Target, a NUDIX domain-containing protein from a Chloroflexia bacterium: MSIRESARLIVINERDEIFLFKHEDTAPSDLANPGPRRYWVTPGGGVEPGETWEAAARRELWEETGIEGVPLGPWVWSREKDGVLFGEPVRSVERYYLVHVHGVAYSQANQLDYEREVYQQQRWWPQAEIAASEETFFPEDLASLLVPVLAGEIPAEPVALAR

Starting binder, a nanobody numbered sequentially along its chain: QVQLQESGGGLVQPGGSLRLSCAASGSISDFNMLGWYRQPPGKQREWVATIFGENDPDYADSVKGRFAISRDNAKNTVYLQMNDLKPEDTAVYYCNARRRRTKSWGQGTQVTVSS

Structure prediction before any mutation:
């Protein structure tokens, strides 16, 4: 079983909103167990061989959002899940890093062509609107997970996400 | 579409030093991520160092404290100073530049650390 490591970004602006991409999965990687077709997801992507988790997080932040000149914050959430990627068993390992930004405009200029094809929309979401929405968000329970983050509470250890 | 060309590789004894250069065919001033990767014999390519913006370097744990990345925008060149070289540093070293919608790789330069 292969391991795929991904660094994810919890990007929070001065209005306490989180930046998410809307993703449409038109070619599911697991045909027997396809996930939701449309969902909102944090920015992020794969850790390259030899990269530290933090280096990957910094790279993905810039590549997907164009945000620069901001420090990477702490690792606050962990997710590990077994799945299937293109017919092969895989263990996904994700680390979520907190990033606070102020007055930053989103840019698609640094996105790879693949990312543009699958990302249809991007939005700053207030936590209350996530909580009230019928749309699908990842990580699961995002609205609840954001409450301590927005209160400025940094856990002593990264919170292990159930799903 | 910037073209990248590495130079400065060669054979060096353990403990020695080399300075790699990566010359770009055009301006690098608008590149926010310039980096070095390496491919050891029989292994996959691995990250070595990245300089974010003008002066914010980061390094793989295996090279931290021994390698230094820098950029010179006037010369359109990225450097990797490699000190205290070890046999496990033997690899083909590739320069990488990332900007709008593209990333560019050089052709590589061989570094061999051997007595």
């Amino acid at each position: 079983m292969s391991i795929r490591e991904s660094a994810r970004l919890i990007v929070i602006n001065e209005r306490d909103e989180i930046f998410l991409f809307k993703h449409e999965d038109t070619a599911p990687s697991d045909l027997a167990n396809p996930g939701p077709r449309r969902y909102w997801v944090t920015p992020g992507g794969g850790v390259e061989p030899g990269e530290t988790w933090e280096a990957a997080a910094r790279r993905e932040l810039w590549e997907e959002t164009g945000i620069e000149g901001v420090p990477l914050g702490p690792w606050v959430w962990s997710r590990e899940k077994d799945g299937v990627l293109f017919g092969e068993p895989v263990r996904s390992v994700e680390r979520y890093y907190l990033v606070h930004v102020h007055g930053v405009a989103y840019s698609q200029a640094n996105q790879l062509d693949y990312e543009r094809e699958v990302y249809q929309q991007q939005r700053w979401w207030p936590q209350a609107e996530i909580a009230a929405s019928e749309e699908t968000f990842f990580p699961e329970d995002l609205a609840s997970l954001l409450v301590p983050v927005l209160a400025g509470e940094i856990p002593a250890e990264p919170v292990a996400l159930a799903r | 579409q910037v073209q990248l060309q590495e130079s400065g590789g060669g054979l060096v004894q353990p403990g020695g030093s080399l300075r790699l250069s990566c010359a770009a065919s055009g301006s690098i001033s608008d590149f926010n991520m310039l980096g070095w990767y390496r491919q050891p014999p029989g292994k996959q390519r691995e990250w070595v160092a990245t300089i974010f913006g003008e002066n914010d370097p980061d390094y793989a744990d295996s090279v931290k404290g021994r390698f230094a990345i820098s950029r010179d925008n006037a010369k359109n060149t990225v450097y990797l100073q490699m000190n205290d070289l070890k046999p496990e540093d033997t690899a083909v070293y590739y320069c990488n530049a990332r900007r709008r919608r593209t990333k560019s790789w050089g052709q590589g330069t061989q570094v061999t650390v051997s007595s």

The site was a charged patch of helices and loops. The target's helical R58, R59 and W62 faced the binder's CDR1 and CDR2, while its loop from E48 to E51 lay against the framework. In CDR3, the binder's R98 formed salt bridges with target E48 and E63. All structures and binding effects described here came from computation, not from laboratory measurement.

The first step was R99K in CDR3, where the arginine grazed target W62 and N110. Predicted binding was on par with that of the starting binder, which remained the working design. The lysine still brushed W62, suggesting that either basic residue suited this peripheral spot.

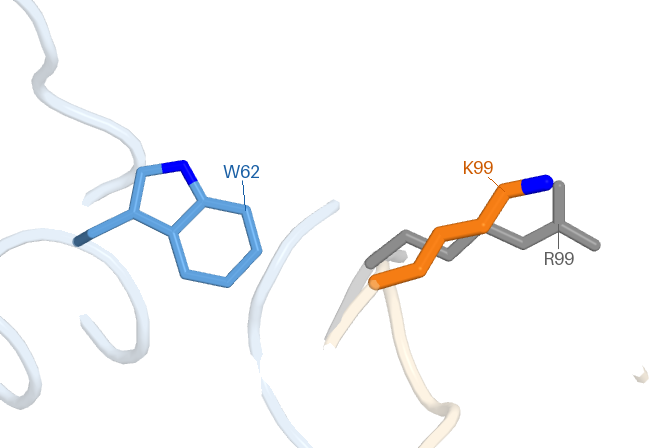
R99K beside target W62, with the old side chain in gray, the new one in orange and target residues in blue. Dashes in these pictures mark polar contacts in a single prediction; a bond that most other predictions lack is treated as absent in the text.

Step two combined D56Y/Y59P/R100L/R101Y. In CDR2, D56 formed a salt bridge with target R58 and Y59 had no steady contact; in CDR3, R100 lay against target A109 and R101 against the like-charged R116. The predicted result was a large loss of binding. The variant could not be placed reliably, and no single mutation could be blamed.

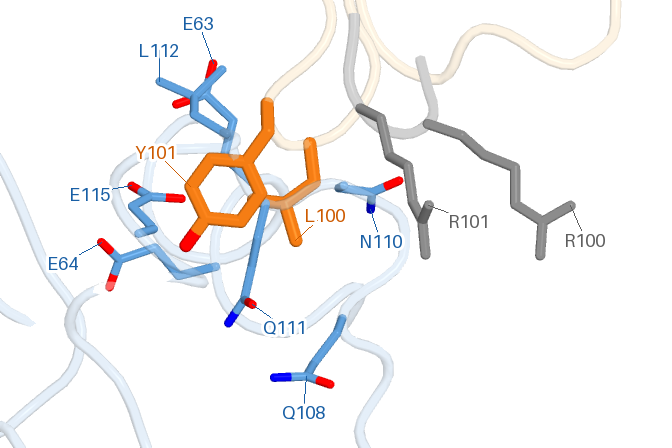
R100L/R101Y overlaid on the earlier pose, near target E63, E64, N110 and E115.

Step three, F52S, replaced a CDR2 phenylalanine resting on target R58. It sharply lowered predicted affinity and left the binding mode uncertain. An aromatic ring can lie along an arginine side chain, and serine was probably too small to supply that surface.

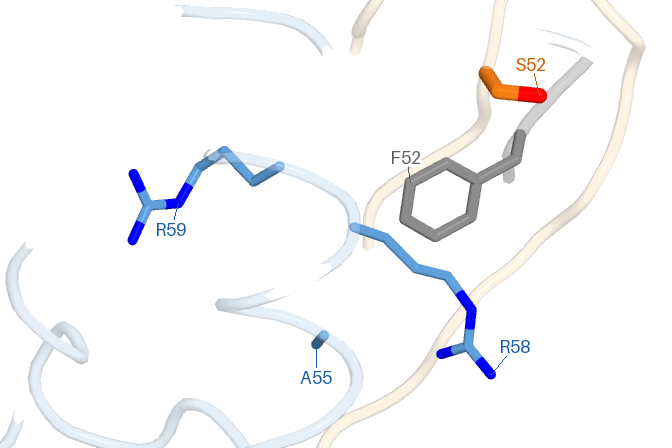
F52S with target A55, R58 and R59.

Step four, K103W, changed a CDR3 lysine with no steady target contact. The variant was predicted to associate about as readily as the working design and was not kept. Its tryptophan met target E14, H100 and H102, but in a different pose, so it said little about the original site.

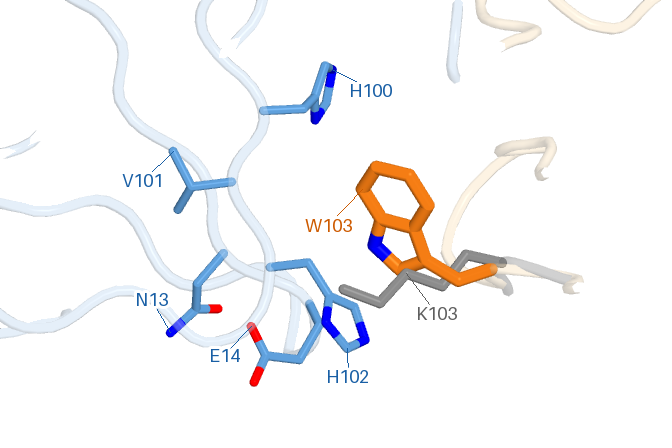
K103W near target E14, H100 and H102, with the old binder overlaid on the new pose.

Step five was M33L in CDR1, where methionine sat against target R59 and W62. The predicted outcome was a gain, and this became the working design. Leucine touched the same residues, so the contacts alone did not explain it; a less flexible hydrophobic side chain may have fitted there at lower cost.

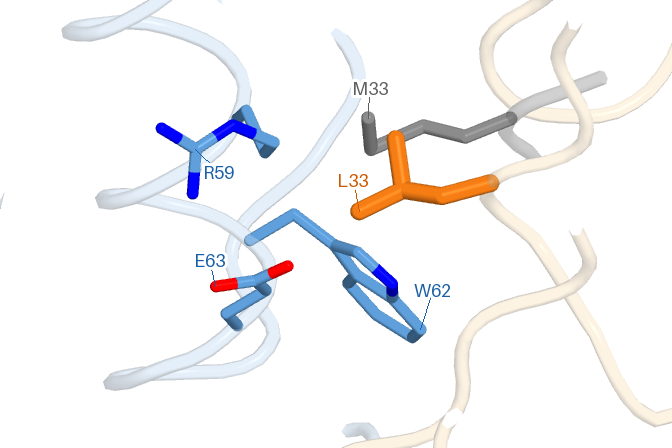
M33L with target R59, W62 and E63.

Step six tried F52W, at a ring that now lay against target R58 and R59. Predicted binding was much stronger, and the mutation was carried forward alongside M33L. Tryptophan kept those contacts and reached target W62, while binder D58 gained packing against target A55 and binder R98 against W62. The broader ring probably covered the helix better and settled its neighbors.

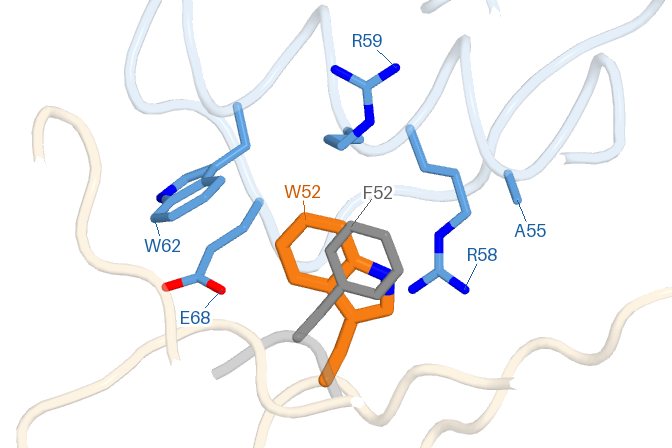
F52W among target A55, R58, R59, W62 and E68.

Step seven brought N32Q/D56G/Y59H/R99L. In CDR1, N32 touched target W62 and hydrogen-bonded to E68; D56 paired with target R58, and Y59 and R99 grazed target T52 and W62, respectively. The modelled result was a severe loss of binding, with no dependable pose. Disturbing the hydrogen bond or salt bridge was a plausible cause, though neither was tested alone here.

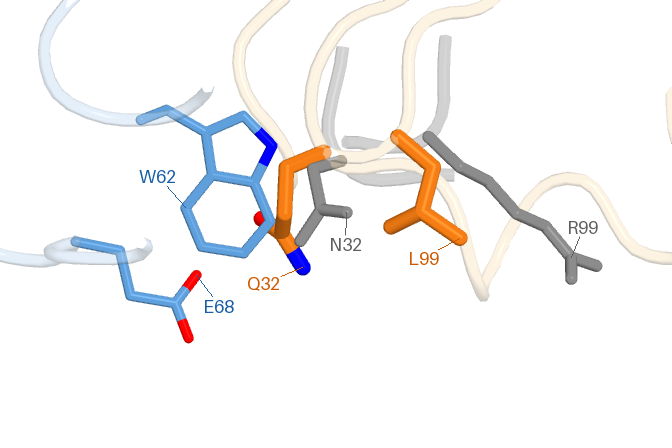
N32Q/R99L near target W62 and E68.

Step eight, W52A, removed the ring spanning target R58, R59 and W62. Predicted affinity fell steeply, and no convincing complex emerged. Like serine earlier, alanine presumably left this stretch of helix uncovered.

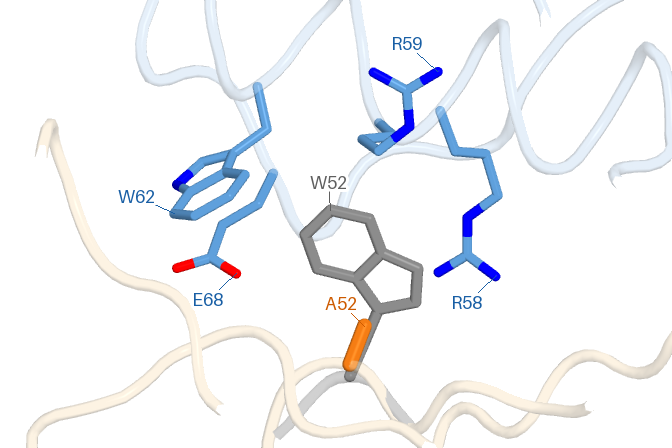
W52A overlaid on the earlier pose, with target R58, R59, W62 and E68.

Step nine, D56P, replaced only the aspartate paired with target R58. The variant was expected to associate far less readily than the working design, and its position on the target was unresolved. Proline both removes the charge and constrains the backbone, so either the lost salt bridge or a distorted CDR2 could have been responsible.

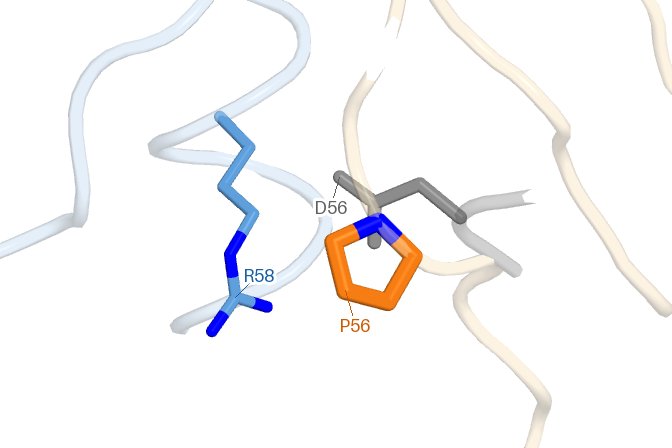
D56P beside target R58.

Step ten was D56E/R98W/R100P/R101K. Besides the D56 salt bridge, it altered R98, which paired with target E48 and E63 and touched W62, close to the like-charged R59. R100 by then hydrogen-bonded to the backbone of target E64 and lay against G66, while R101 brushed target D113. The predicted outcome was a heavy loss, without a trustworthy pose. Tryptophan could not replace the salt bridges of R98, a likely but unisolated cause.

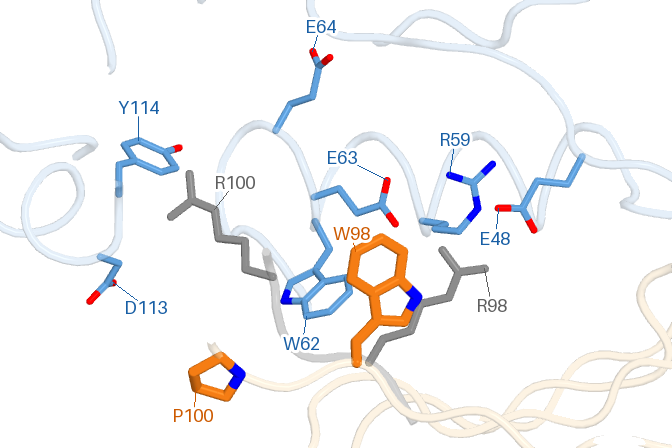
R98W/R100P overlaid on the earlier pose, near target E48, W62, E63 and E64.

Step eleven combined L33M/W52Q/D58E/R101Y. L33 lightly touched target R59 and W62, W52 covered these and R58, binder D58 met target A55 and formed a salt bridge with R58, and R101 grazed target D113. Modelled binding was much weaker. M33 lay against target R59 and W62, E58 kept the aspartate's contacts, Y101 reached target E115, and R98 gained packing on target R59. Q52, however, only skimmed target R58, W62 and E68, making the missing ring the leading suspect, although the helpful leucine had also gone.

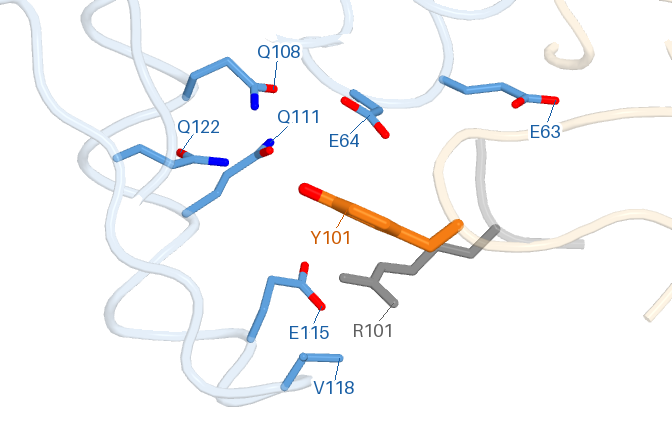
R101Y near target E63, E64, Q111 and E115.

Step twelve, L33I/W52G/Y59A/R100K, again changed the leucine and tryptophan on the target helix, along with Y59 near target T52 and R100 at target E64 and G66. It greatly lowered predicted affinity and gave no reliable placement. Given the W52A result, glycine at 52 might have been enough, so the other mutations could not be judged.

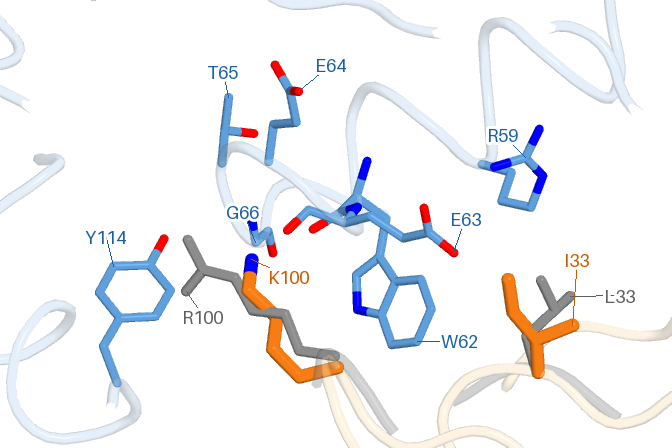
L33I/R100K overlaid on the earlier pose, near target R59, W62, E64 and G66.

Step thirteen, R101L, replaced the arginine brushing target D113. The variant was predicted to associate about as readily as the working design, which stayed unchanged. Leucine met target A109, and binder R100 gained contact with target N110. This edge of the interface apparently did not need a positive charge at 101.

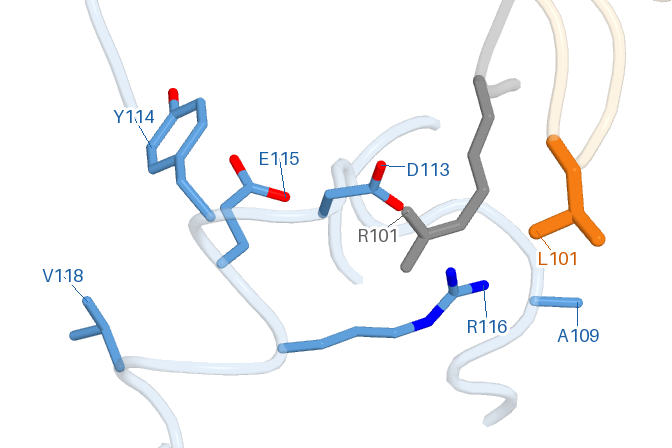
R101L near target A109, D113, E115 and R116.

Step fourteen, L33V, shortened the side chain lightly touching target R59 and W62. The computed outcome was a large loss. Valine contacted only W62, and binder D58 lost both its packing on target A55 and its salt bridge with R58. Shorter than leucine or methionine, and branched near the backbone, valine may have shifted how the binder sat on the helix.

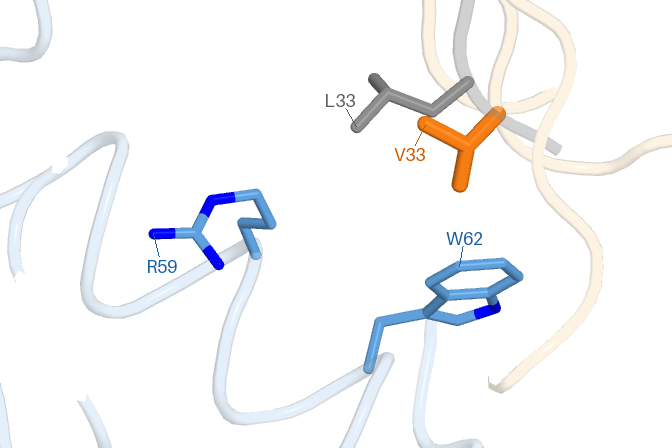
L33V beside target R59 and W62.

Step fifteen was D30E/L33M/W52Y/R101G. D30 in CDR1 had no steady contact, L33 and W52 faced target R59 and W62, with W52 also on R58, and R101 grazed target D113. Predicted binding was far weaker, and the pose was uncertain. The variant gave up both earlier beneficial mutations, so it did not show how tyrosine alone would fare at 52.

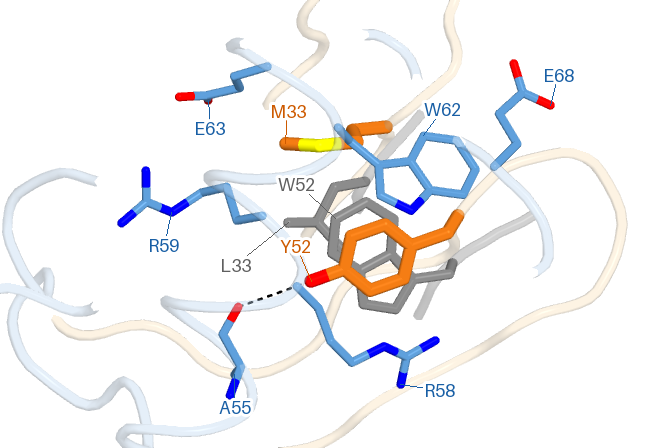
L33M/W52Y with target R58, R59, W62 and E68.

Step sixteen combined F31Y/E54S/R99K/T102G, spread over all three CDRs. Only R99 touched the target, lightly at W62. The predicted result was improved binding, and the variant became the working design. K99 still grazed W62 and the other new residues made no steady contact, but binder W52 gained packing on target E68. The contacts did not reveal which mutation helped. R99K alone had been neutral in the starting binder, and an indirect effect on loop shape was possible.

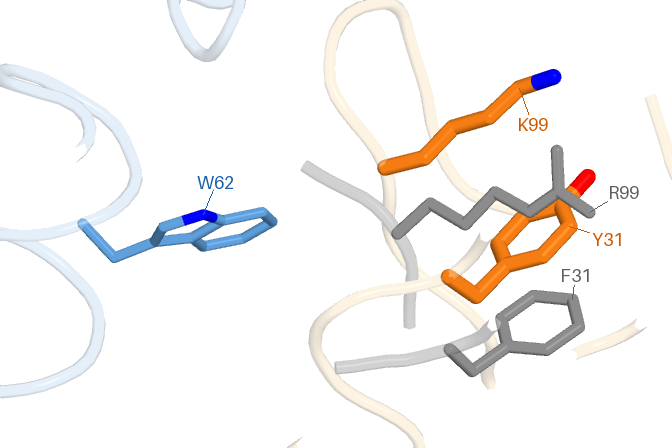
F31Y/R99K, with target W62.

The best design overall therefore carried F31Y/M33L/F52W/E54S/R99K/T102G. It had a confidently modelled interface and was predicted to bind far better than the starting binder.

Final sequence: QVQLQESGGGLVQPGGSLRLSCAASGSISDYNLLGWYRQPPGKQREWVATIWGSNDPDYADSVKGRFAISRDNAKNTVYLQMNDLKPEDTAVYYCNARKRRGKSWGQGTQVTVSS

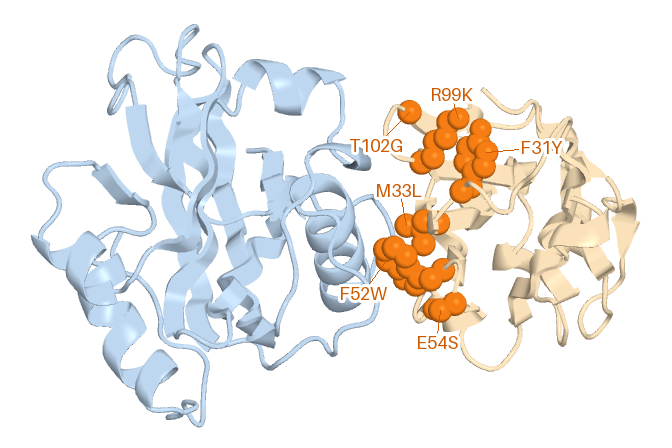
The final complex, with the target in pale blue, the binder in pale orange and side chains that differ from the start as orange spheres.

For this target, the predictions favored covering the helix at R58, R59 and W62 with a large aromatic side chain at binder position 52, where tryptophan beat phenylalanine. Beside it, position 33 did best with leucine, less well with methionine and poorly with valine.

Around this core, the favored design kept binder N32 hydrogen-bonded to target E68, acidic D58 paired with target R58, and basic R98 paired with target E48 and E63. In the framework, Y37 hydrogen-bonded to target E48, while Q44, E46 and W47 held the loop around target P49. None of these positions was mutated alone, so the case for keeping them rested mainly on the modelled contacts. Binder D56 also seemed worth keeping: although its salt bridge was not evident in the final complex, every variant that replaced it fared badly.

Positions 99 and 101 appeared more forgiving, accepting lysine and leucine, respectively. The predictions argued against small side chains at 52, valine at 33, proline at 56, and changing several core contacts at once.